Refining a nanobody against a HAD family hydrolase

The target is a HAD family hydrolase from Actinomycetes: MAENRAVFFDIGDTLASPVFEAGLVARLAVYPFVPDVMARLRAAGGDDVELAVGLISNTGHATAAMMNDLLSESGLQALVDTDLCLFSSVEGLDKSQPAFFELARDRADVSAASCVFVGEDAAERAIAASVGFRVSPHPLHVLHLVETERSTNPHV

The starting nanobody binder, numbered sequentially rather than by an antibody scheme, is: QVQLQESGGGLEQAGDSLRLSCAASGLTSSRNAGGWFRQAPGKEREFVAYINWSGSKTYYTNSVKGRFTISRDNAKNTVYLQMNSLKPEDTAVYYCARAPTDTGFDGFFEFDYWGQGTQVTVSS

This is the structural model for those sequences.
Amino acid sequence: MAENRAVFFDIGDTLASPVFEAGLVARLAVYPFVPDVMARLRAAGGDDVELAVGLISNTGHATAAMMNDLLSESGLQALVDTDLCLFSSVEGLDKSQPAFFELARDRADVSAASCVFVGEDAAERAIAASVGFRVSPHPLHVLHLVETERSTNPHV
Amino acid sequence: QVQLQESGGGLEQAGDSLRLSCAASGLTSSRNAGGWFRQAPGKEREFVAYINWSGSKTYYTNSVKGRFTISRDNAKNTVYLQMNSLKPEDTAVYYCARAPTDTGFDGFFEFDYWGQGTQVTVSS
């Protein structure tokens, strides 16, 4: 039986561009391709094997409420599993630490091999890989990876 | 004790280029974020540029995007601001800033350590 999977996305320069006002992030401008990628990624998960979608992001001093407001206003909140959104300012860890990716794995309740980290920062991808995550530099790349795996393993 | 020292400021003409440097000492981790801010006379200090710990992510205020480039050399504990196509409205005191851990770009930027500032003056 196939294990459930989880995909954790970085936010900035991966799903959205931050928009700054007075030196602070005022909103997130989500890239136009993102909602379609998320829908197709969910569809590739199938009935018997769930594919969870979360976030893992370095967030400075932002509170959980501030992050929830940014995600709701941008439309990202509707595209991800709320319980799998990890913010460094809330969790007390950041993506320079392997423990942050281990925490993400534990919240998804799956093995590291069933987790994918998607982000453009090669150093962060190396840290995710060091704890056993699969890695992808871009949402279109992870979508292709997941869709290809479904078509090459097409039972039930 | 963390100390930040800016250098490279001066008087330039519009259209010229200038490179600012910010050397840091006393930081306990190489996994720090860097930034540049500026303050023109009579105005609030404003964000100019951000760079994360690895140098892979950079963000800029809109008025400098395409003209300014932030970079870093972690072996020298130094963050740079390359300022091209200077305009009179770039005239300000430029401050470098560092956070002791990666503060992220996906939320709010907040920096713990600040330099004394270096004056950049651009004449028309």
């Amino acid at each position: 039986m196939a294990e459930n999977r989880a995909v954790f996305f970085d936010i900035g320069d991966t799903l959205a561009s931050p928009v700054f006002e007075a030196g602070l992030v005022a909103r997130l401008a989500v890239y136009p391709f993102v909602p379609d990628v998320m829908a197709r990624l969910r569809a590739a998960g199938g009935d018997d094997v769930e594919l969870a979608v979360g976030l893992i992001s370095n967030t400075g001093h932002a509170t959980a409420a501030m992050m929830n407001d940014l995600l709701s206003e941008s439309g990202l909140q509707a595209l991800v599993d709320t319980d799998l959104c990890l913010f460094s300012s809330v969790e007390g860890l950041d993506k320079s630490q392997p423990a942050f990716f281990e925490l993400a794995r534990d919240r998804a309740d799956v093995s590291a091999a069933s987790c994918v980290f998607v982000g453009e920062d090669a150093a962060e991808r190396a840290i995710a890989a060091s704890v056993g995550f699969r890695v992808s530099p871009h949402p279109l790349h992870v979508l292709h990876l997941v869709e290809t795996e479904r078509s090459t393993n097409p039972h039930v | 004790q963390v100390q930040l020292q800016e250098s490279g400021g001066g008087l330039e003409q519009a259209g010229d280029s200038l490179r600012l440097s910010c050397a840091a000492s006393g930081l306990t981790s190489s996994r720090n974020a860097g930034g540049w801010f500026r303050q023109a006379p009579g105005k609030e200090r404003e964000f100019v540029a951000y760079i994360n710990w690895s140098g892979s992510k950079t963000y800029y205020t809109n008025s400098v995007k395409g003209r300014f480039t932030i970079s870093r050399d972690n072996a020298k504990n130094t963050v740079y601001l390359q300022m091209n196509s200077l305009k009179p409205e770039d005239t300000a005191v430029y401050y470098c800033a560092r956070a002791p851990t990666d503060t992220g770009f996906d939320g709010f930027f907040e920096f713990d350590y600040w330099g004394q500032g270096t004056q950049v003056t651009v004449s028309s």

Every structure and binding outcome here is a computed prediction, not a measurement.

The first round changes S to G at position 56, Y to R at 59 and G to N at 107. The binder's predicted grip tightens greatly, and this becomes the template. The starting design has no reliable placement on the target. Now R59, in CDR2, forms a salt bridge with target D13 and lies against P18 and F20. Nearby G56 grazes target D121, while N107, in CDR3, rests on target L24. The changes arrive together, so none can claim the gain alone.

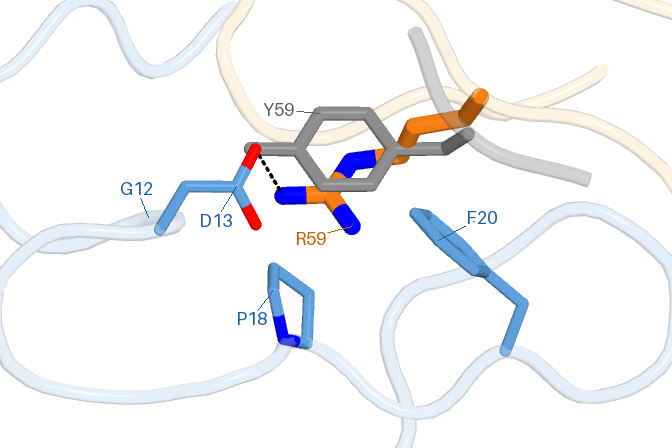
Y to R at position 59 near target G12, D13, P18 and F20, with the old side chain gray, the new one orange and target residues blue. Each close-up shows one of several predicted models, with close polar atoms joined by dashes; the text goes by what most predictions agree on, which may be fewer bonds.

Next come W to K at position 53, N to Q at 107 and F to Q at 108. Predicted binding is far weaker than the template's, with no dependable pose. In the template, W53 lies against target S96, A123, E124 and I127 and hydrogen bonds to E124. Lysine could pair with that acid but lacks the broad ring, a plausible cost. The template's N107 contact with target L24 and F108 backbone bond to target G23 may also suffer.

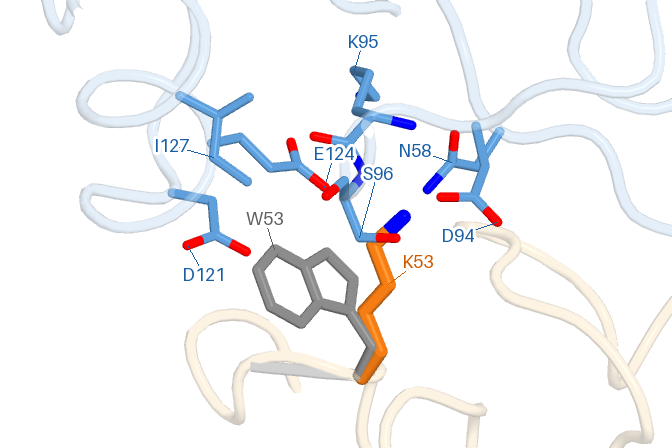
W to K at position 53, with target N58, D94, K95, S96, D121, E124 and I127.

Round three tries S to I at position 54, N to D at 107 and F to L at 108. These are predicted to weaken binding sharply, leaving the placement uncertain. Isoleucine cannot supply the hydrogen bond that binder S54 makes to target D121, and aspartate would put a charge beside the target's greasy L24. Binder F108 bonds through its backbone, so any cost of leucine is less obvious.

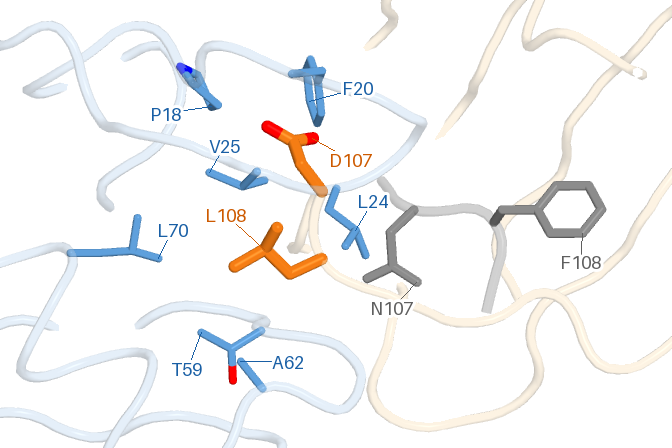
F to L at position 108 and N to D at 107, near target F20, L24 and V25.

Changing G to V at position 56, F to L at 109 and E to D at 110 makes the modelled binder bind worse. V56 presses on target D121, L109 meets target F20, and D110 keeps the contact with target H61. Elsewhere, however, binder K57 loses its hydrogen bond to the target's G12 backbone, and binder F105 leaves target V25 and L28. Closer contact at the changed positions may come at their neighbors' expense.

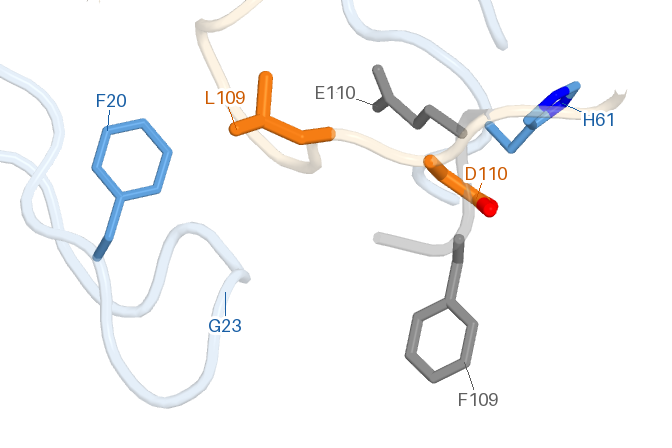
F to L at position 109 and E to D at 110, with target F20, G23 and H61.

The fifth round brings N to L at position 52, D to G at 106 and F to H at 109. Per the model, recognition is probably badly impaired, and no clear pose emerges. The old D106 and F109 only brush the target, whereas N52 hydrogen bonds to target D121. Replacing that polar partner with leucine is the likeliest explanation, though it is not tested alone.

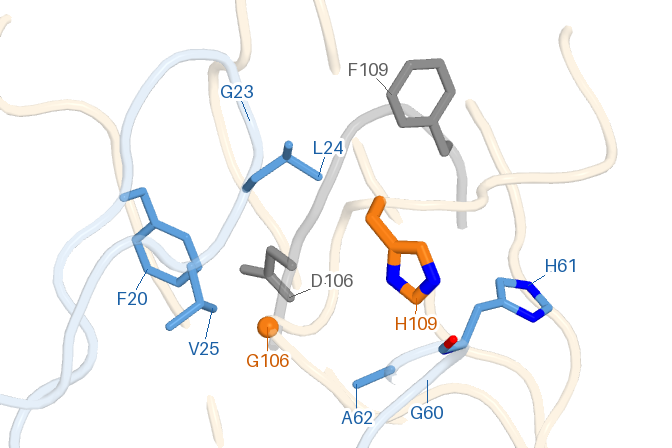
F to H at position 109 and D to G at 106, near target F20, L24 and H61.

Round six changes G to S at position 56, R to Y at 59 and G to S at 104. Modelled binding decreases steeply, and the binder has no trustworthy placement. Tyrosine cannot form the salt bridge of binder R59 with target D13, and the template's G104 makes a backbone bond with target N58. The serines also replace glycines, which allow unusual backbone angles. Which change matters is unresolved, so the first round's design remains the template.

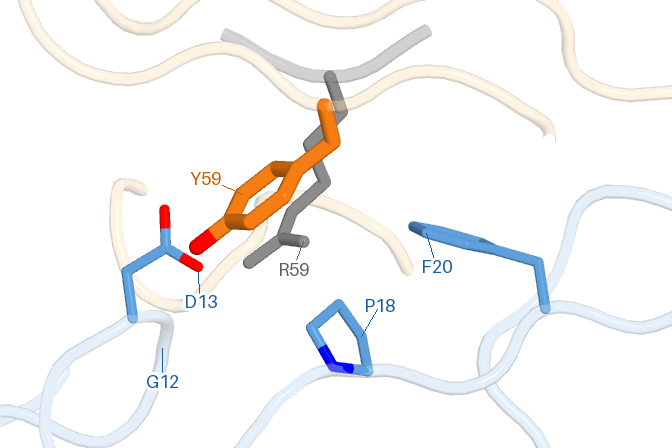
R to Y at position 59, with target G12, D13, P18 and F20.

The binder is next altered by T to D at position 103 and G to S at 104. Its predicted grip tightens, and this becomes the template. Where T103 simply rested on target G60, D103 forms a salt bridge with target K95 and hydrogen bonds with N58, despite the nearby target acids D10 and E124. The pose shifts, and the backbone bond to target N58 passes from binder position 104 to 103. S104 touches only lightly, so aspartate looks like the main contributor. Serine at 104, also present in round six, is evidently acceptable in this setting.

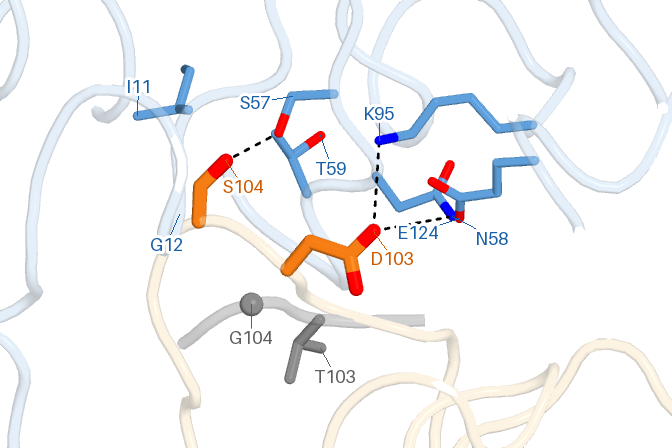
T to D at position 103 and G to S at 104, near target N58, K95 and E124.

Round eight combines R to Y at position 59, T to S at 101 and D to N at 106. The result is a stronger predicted binder and the new template. Y59 trades the salt bridge to target D13 for a hydrogen bond and lays its ring against P18 and F20. S101 preserves threonine's contacts with target N58 and G60. Position 106, now uncharged, moves from target F20 to A62, and binder F109 settles on target L24. Tyrosine at 59 also appeared in designs with no clear pose, so its value seems to depend on the surrounding residues.

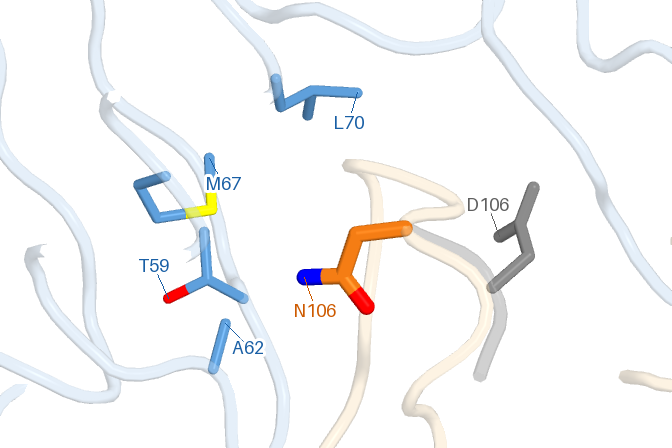
D to N at position 106, with target T59, A62, M67 and L70.

Then come K to N at position 57, P to Y at 100 and D to H at 103. They are predicted to weaken binding severely, with no settled pose. In the template, binder K57 pairs with target D10 and binder D103 with target K95, and neither replacement keeps the charge needed. Tyrosine also replaces a rigid proline lying against target G60 and H61. Any of these could be costly.

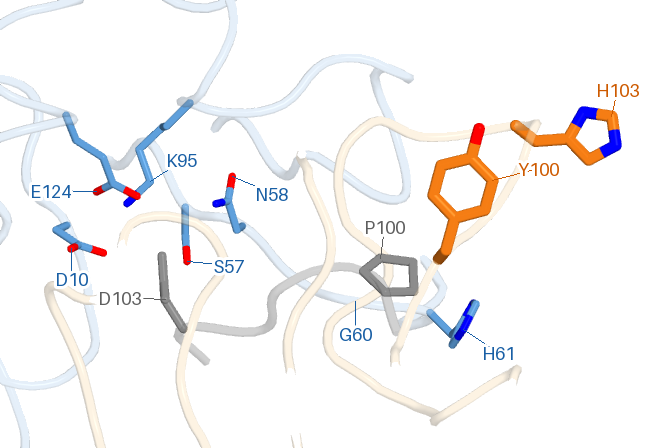
D to H at position 103 and P to Y at 100, near target N58, H61 and K95.

Changing Y to F at position 59 and D to G at 103 makes predicted binding much worse. F59 still lies on target D13 and P18 but has no hydroxyl for the hydrogen bond. G103 loses the salt bridge to target K95 and the backbone bonds with target G12 and N58. The pose shifts, and binder S101 loses its hold on target N58 and G60, suggesting that the aspartate helps position the surrounding loop.

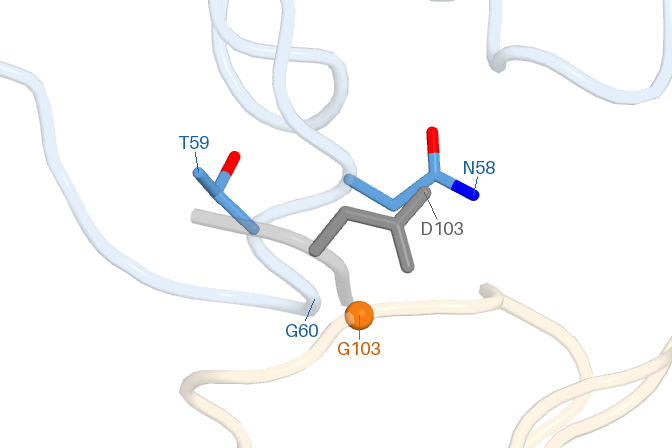
D to G at position 103, with target N58, T59 and G60.

Round eleven tries G to S at position 56, N to D at 106 and D to E at 112. In the model, recognition probably suffers heavily, and no reliable placement is found. The changes restore a charge at a position now beside target A62 and lengthen the binder acid that hydrogen bonds to target H61. Earlier templates accommodated D106, and the contacts identify no single cause. Serine at 56, however, again accompanies an uncertain pose.

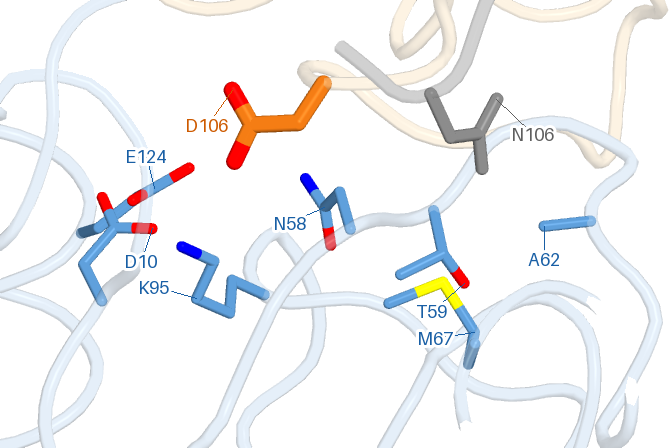
N to D at position 106, near target T59, A62 and M67.

With R to G at position 31, D to S at 103 and N to F at 107, modelled binding decreases. R31, in CDR1, had a salt bridge with target D94 and a hydrogen bond to Q97, while G31 offers only a backbone bond to target S96. Binder S103 rests on target T59 without the charge pairing to K95. In the shifted pose, F107 gains contact with target F20, which apparently does not repay the polar losses.

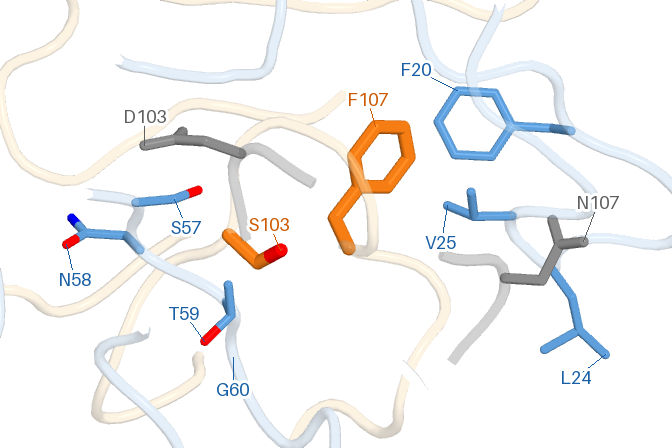
D to S at position 103 and N to F at 107, near target F20, N58 and T59.

The next changes are S to M at position 54, Y to V at 59 and S to T at 104. The predicted grip loosens drastically, leaving no credible pose. Methionine lacks serine's hydroxyl for target D121, and valine has neither tyrosine's reach toward target P18 and F20 nor its bond to D13. Threonine adds a branch where binder S104 now meets target M67, though its own effect is unknown.

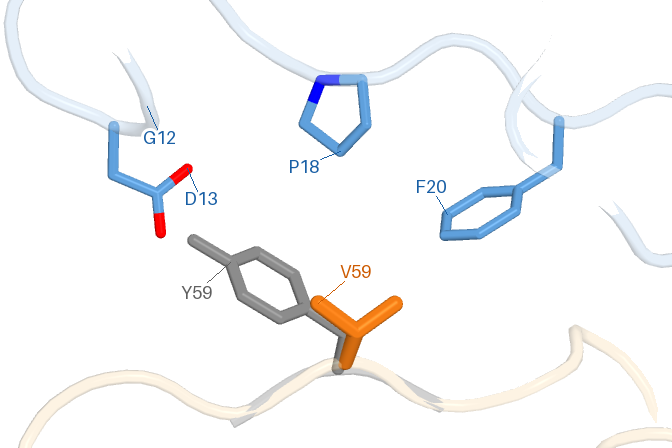
Y to V at position 59, with target G12, D13, P18 and F20.

Round fourteen makes R to L at position 31, S to R at 54 and N to M at 106. This is a far weaker predicted binder, without a convincing placement. Leucine cannot reproduce the binder's polar links to target D94 and Q97. Arginine might seem suited to target D121, but may be too long for the space serine occupies. Methionine's effect beside target A62 cannot be separated from these.

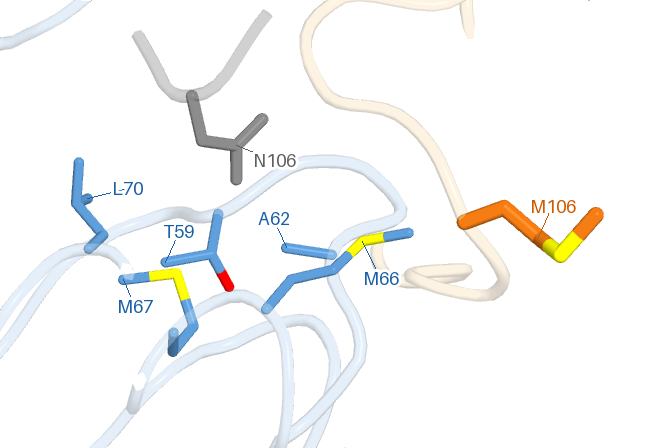
N to M at position 106, near target A62, M66, M67 and L70.

S to R at position 101, together with D to E at 103, is predicted to weaken binding greatly. R101 only skims the target, losing serine's backbone bond with target G60. E103 keeps the negative charge but hydrogen bonds to target H61 instead of pairing with K95. As the pose shifts, binder W53 and Y59 lose their hydrogen bonds to target E124 and D13. Size probably matters here as well as charge.

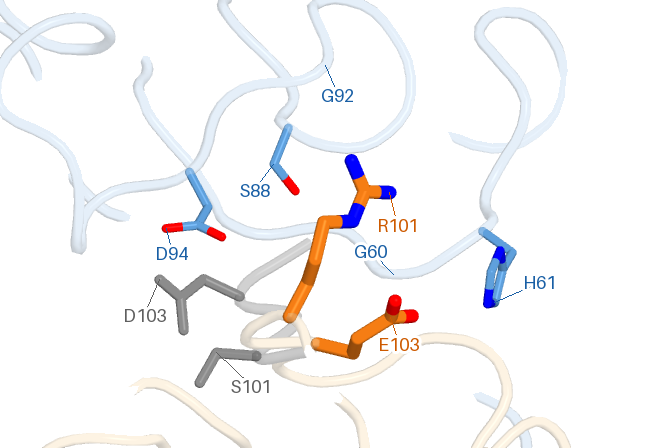
D to E at position 103 and S to R at 101, near target G60, H61 and D94.

Changing G to R at position 56, F to G at 105 and N to Q at 107 makes the modelled binder bind far worse. R56 finds no lasting partner, G105 gives up the ring that lay on target P18 and V25, and Q107 makes only glancing contacts. The pose shifts, and binder N52 and Y59 lose their hydrogen bonds to target D121 and D13. Both hydrophobic packing and CDR2's fit appear to suffer.

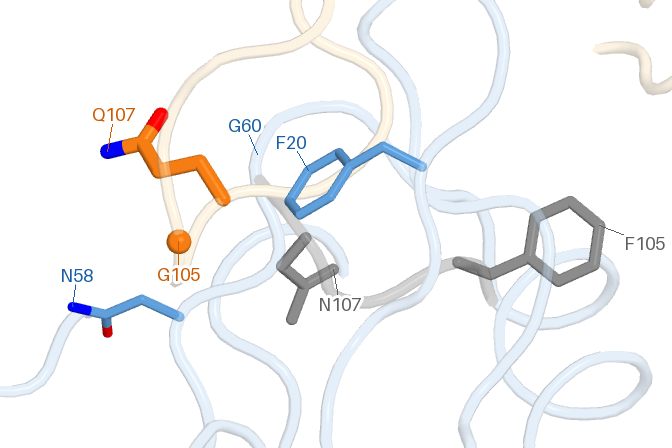
N to Q at position 107 and F to G at 105, with target F20, N58 and G60.

The best design overall comes from round eight, with a confidently modelled interface and far better predicted binding than the start. It carries the new residues G56, S101, D103, S104, N106 and N107, while position 59 is back to tyrosine: QVQLQESGGGLEQAGDSLRLSCAASGLTSSRNAGGWFRQAPGKEREFVAYINWSGGKTYYTNSVKGRFTISRDNAKNTVYLQMNSLKPEDTAVYYCARAPSDDSFNNFFEFDYWGQGTQVTVSS

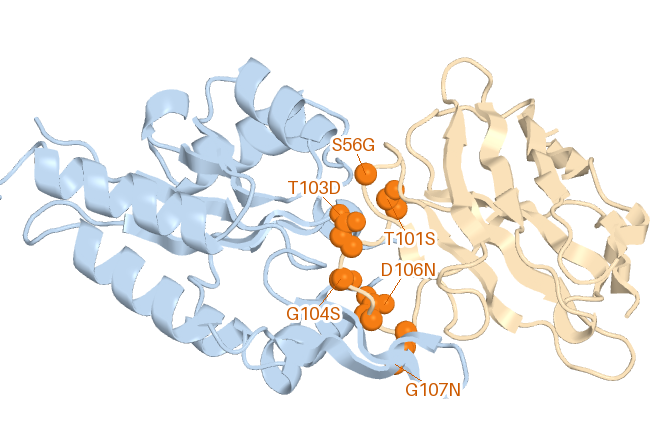
The final complex, with the target pale blue, the binder pale orange and side chains that differ from the start as orange spheres.

For this target, the predictions favor well-placed charges: binder R31 against target D94, binder K57 against target D10, and a short acid, binder D103, against target K95. They favor compact hydrogen bond donors at binder positions 52 and 54 for target D121, with glycine at 56. Aromatic binder residues supply broad packing: W53 on target A123, E124 and I127, Y59 on target P18 and F20 with its hydroxyl bonded to D13, and F105 on target P18 and V25. Binder P100, a small residue at 101, and the acids E110 and D112 fit along target N58 to H61.

The predictions argue against adding bulk at binder positions 54, 56 and 101, stripping the rings from 53 and 105, or replacing the aspartate at 103, even with glutamate. Because every round changes several residues together, these preferences remain inferences about each position.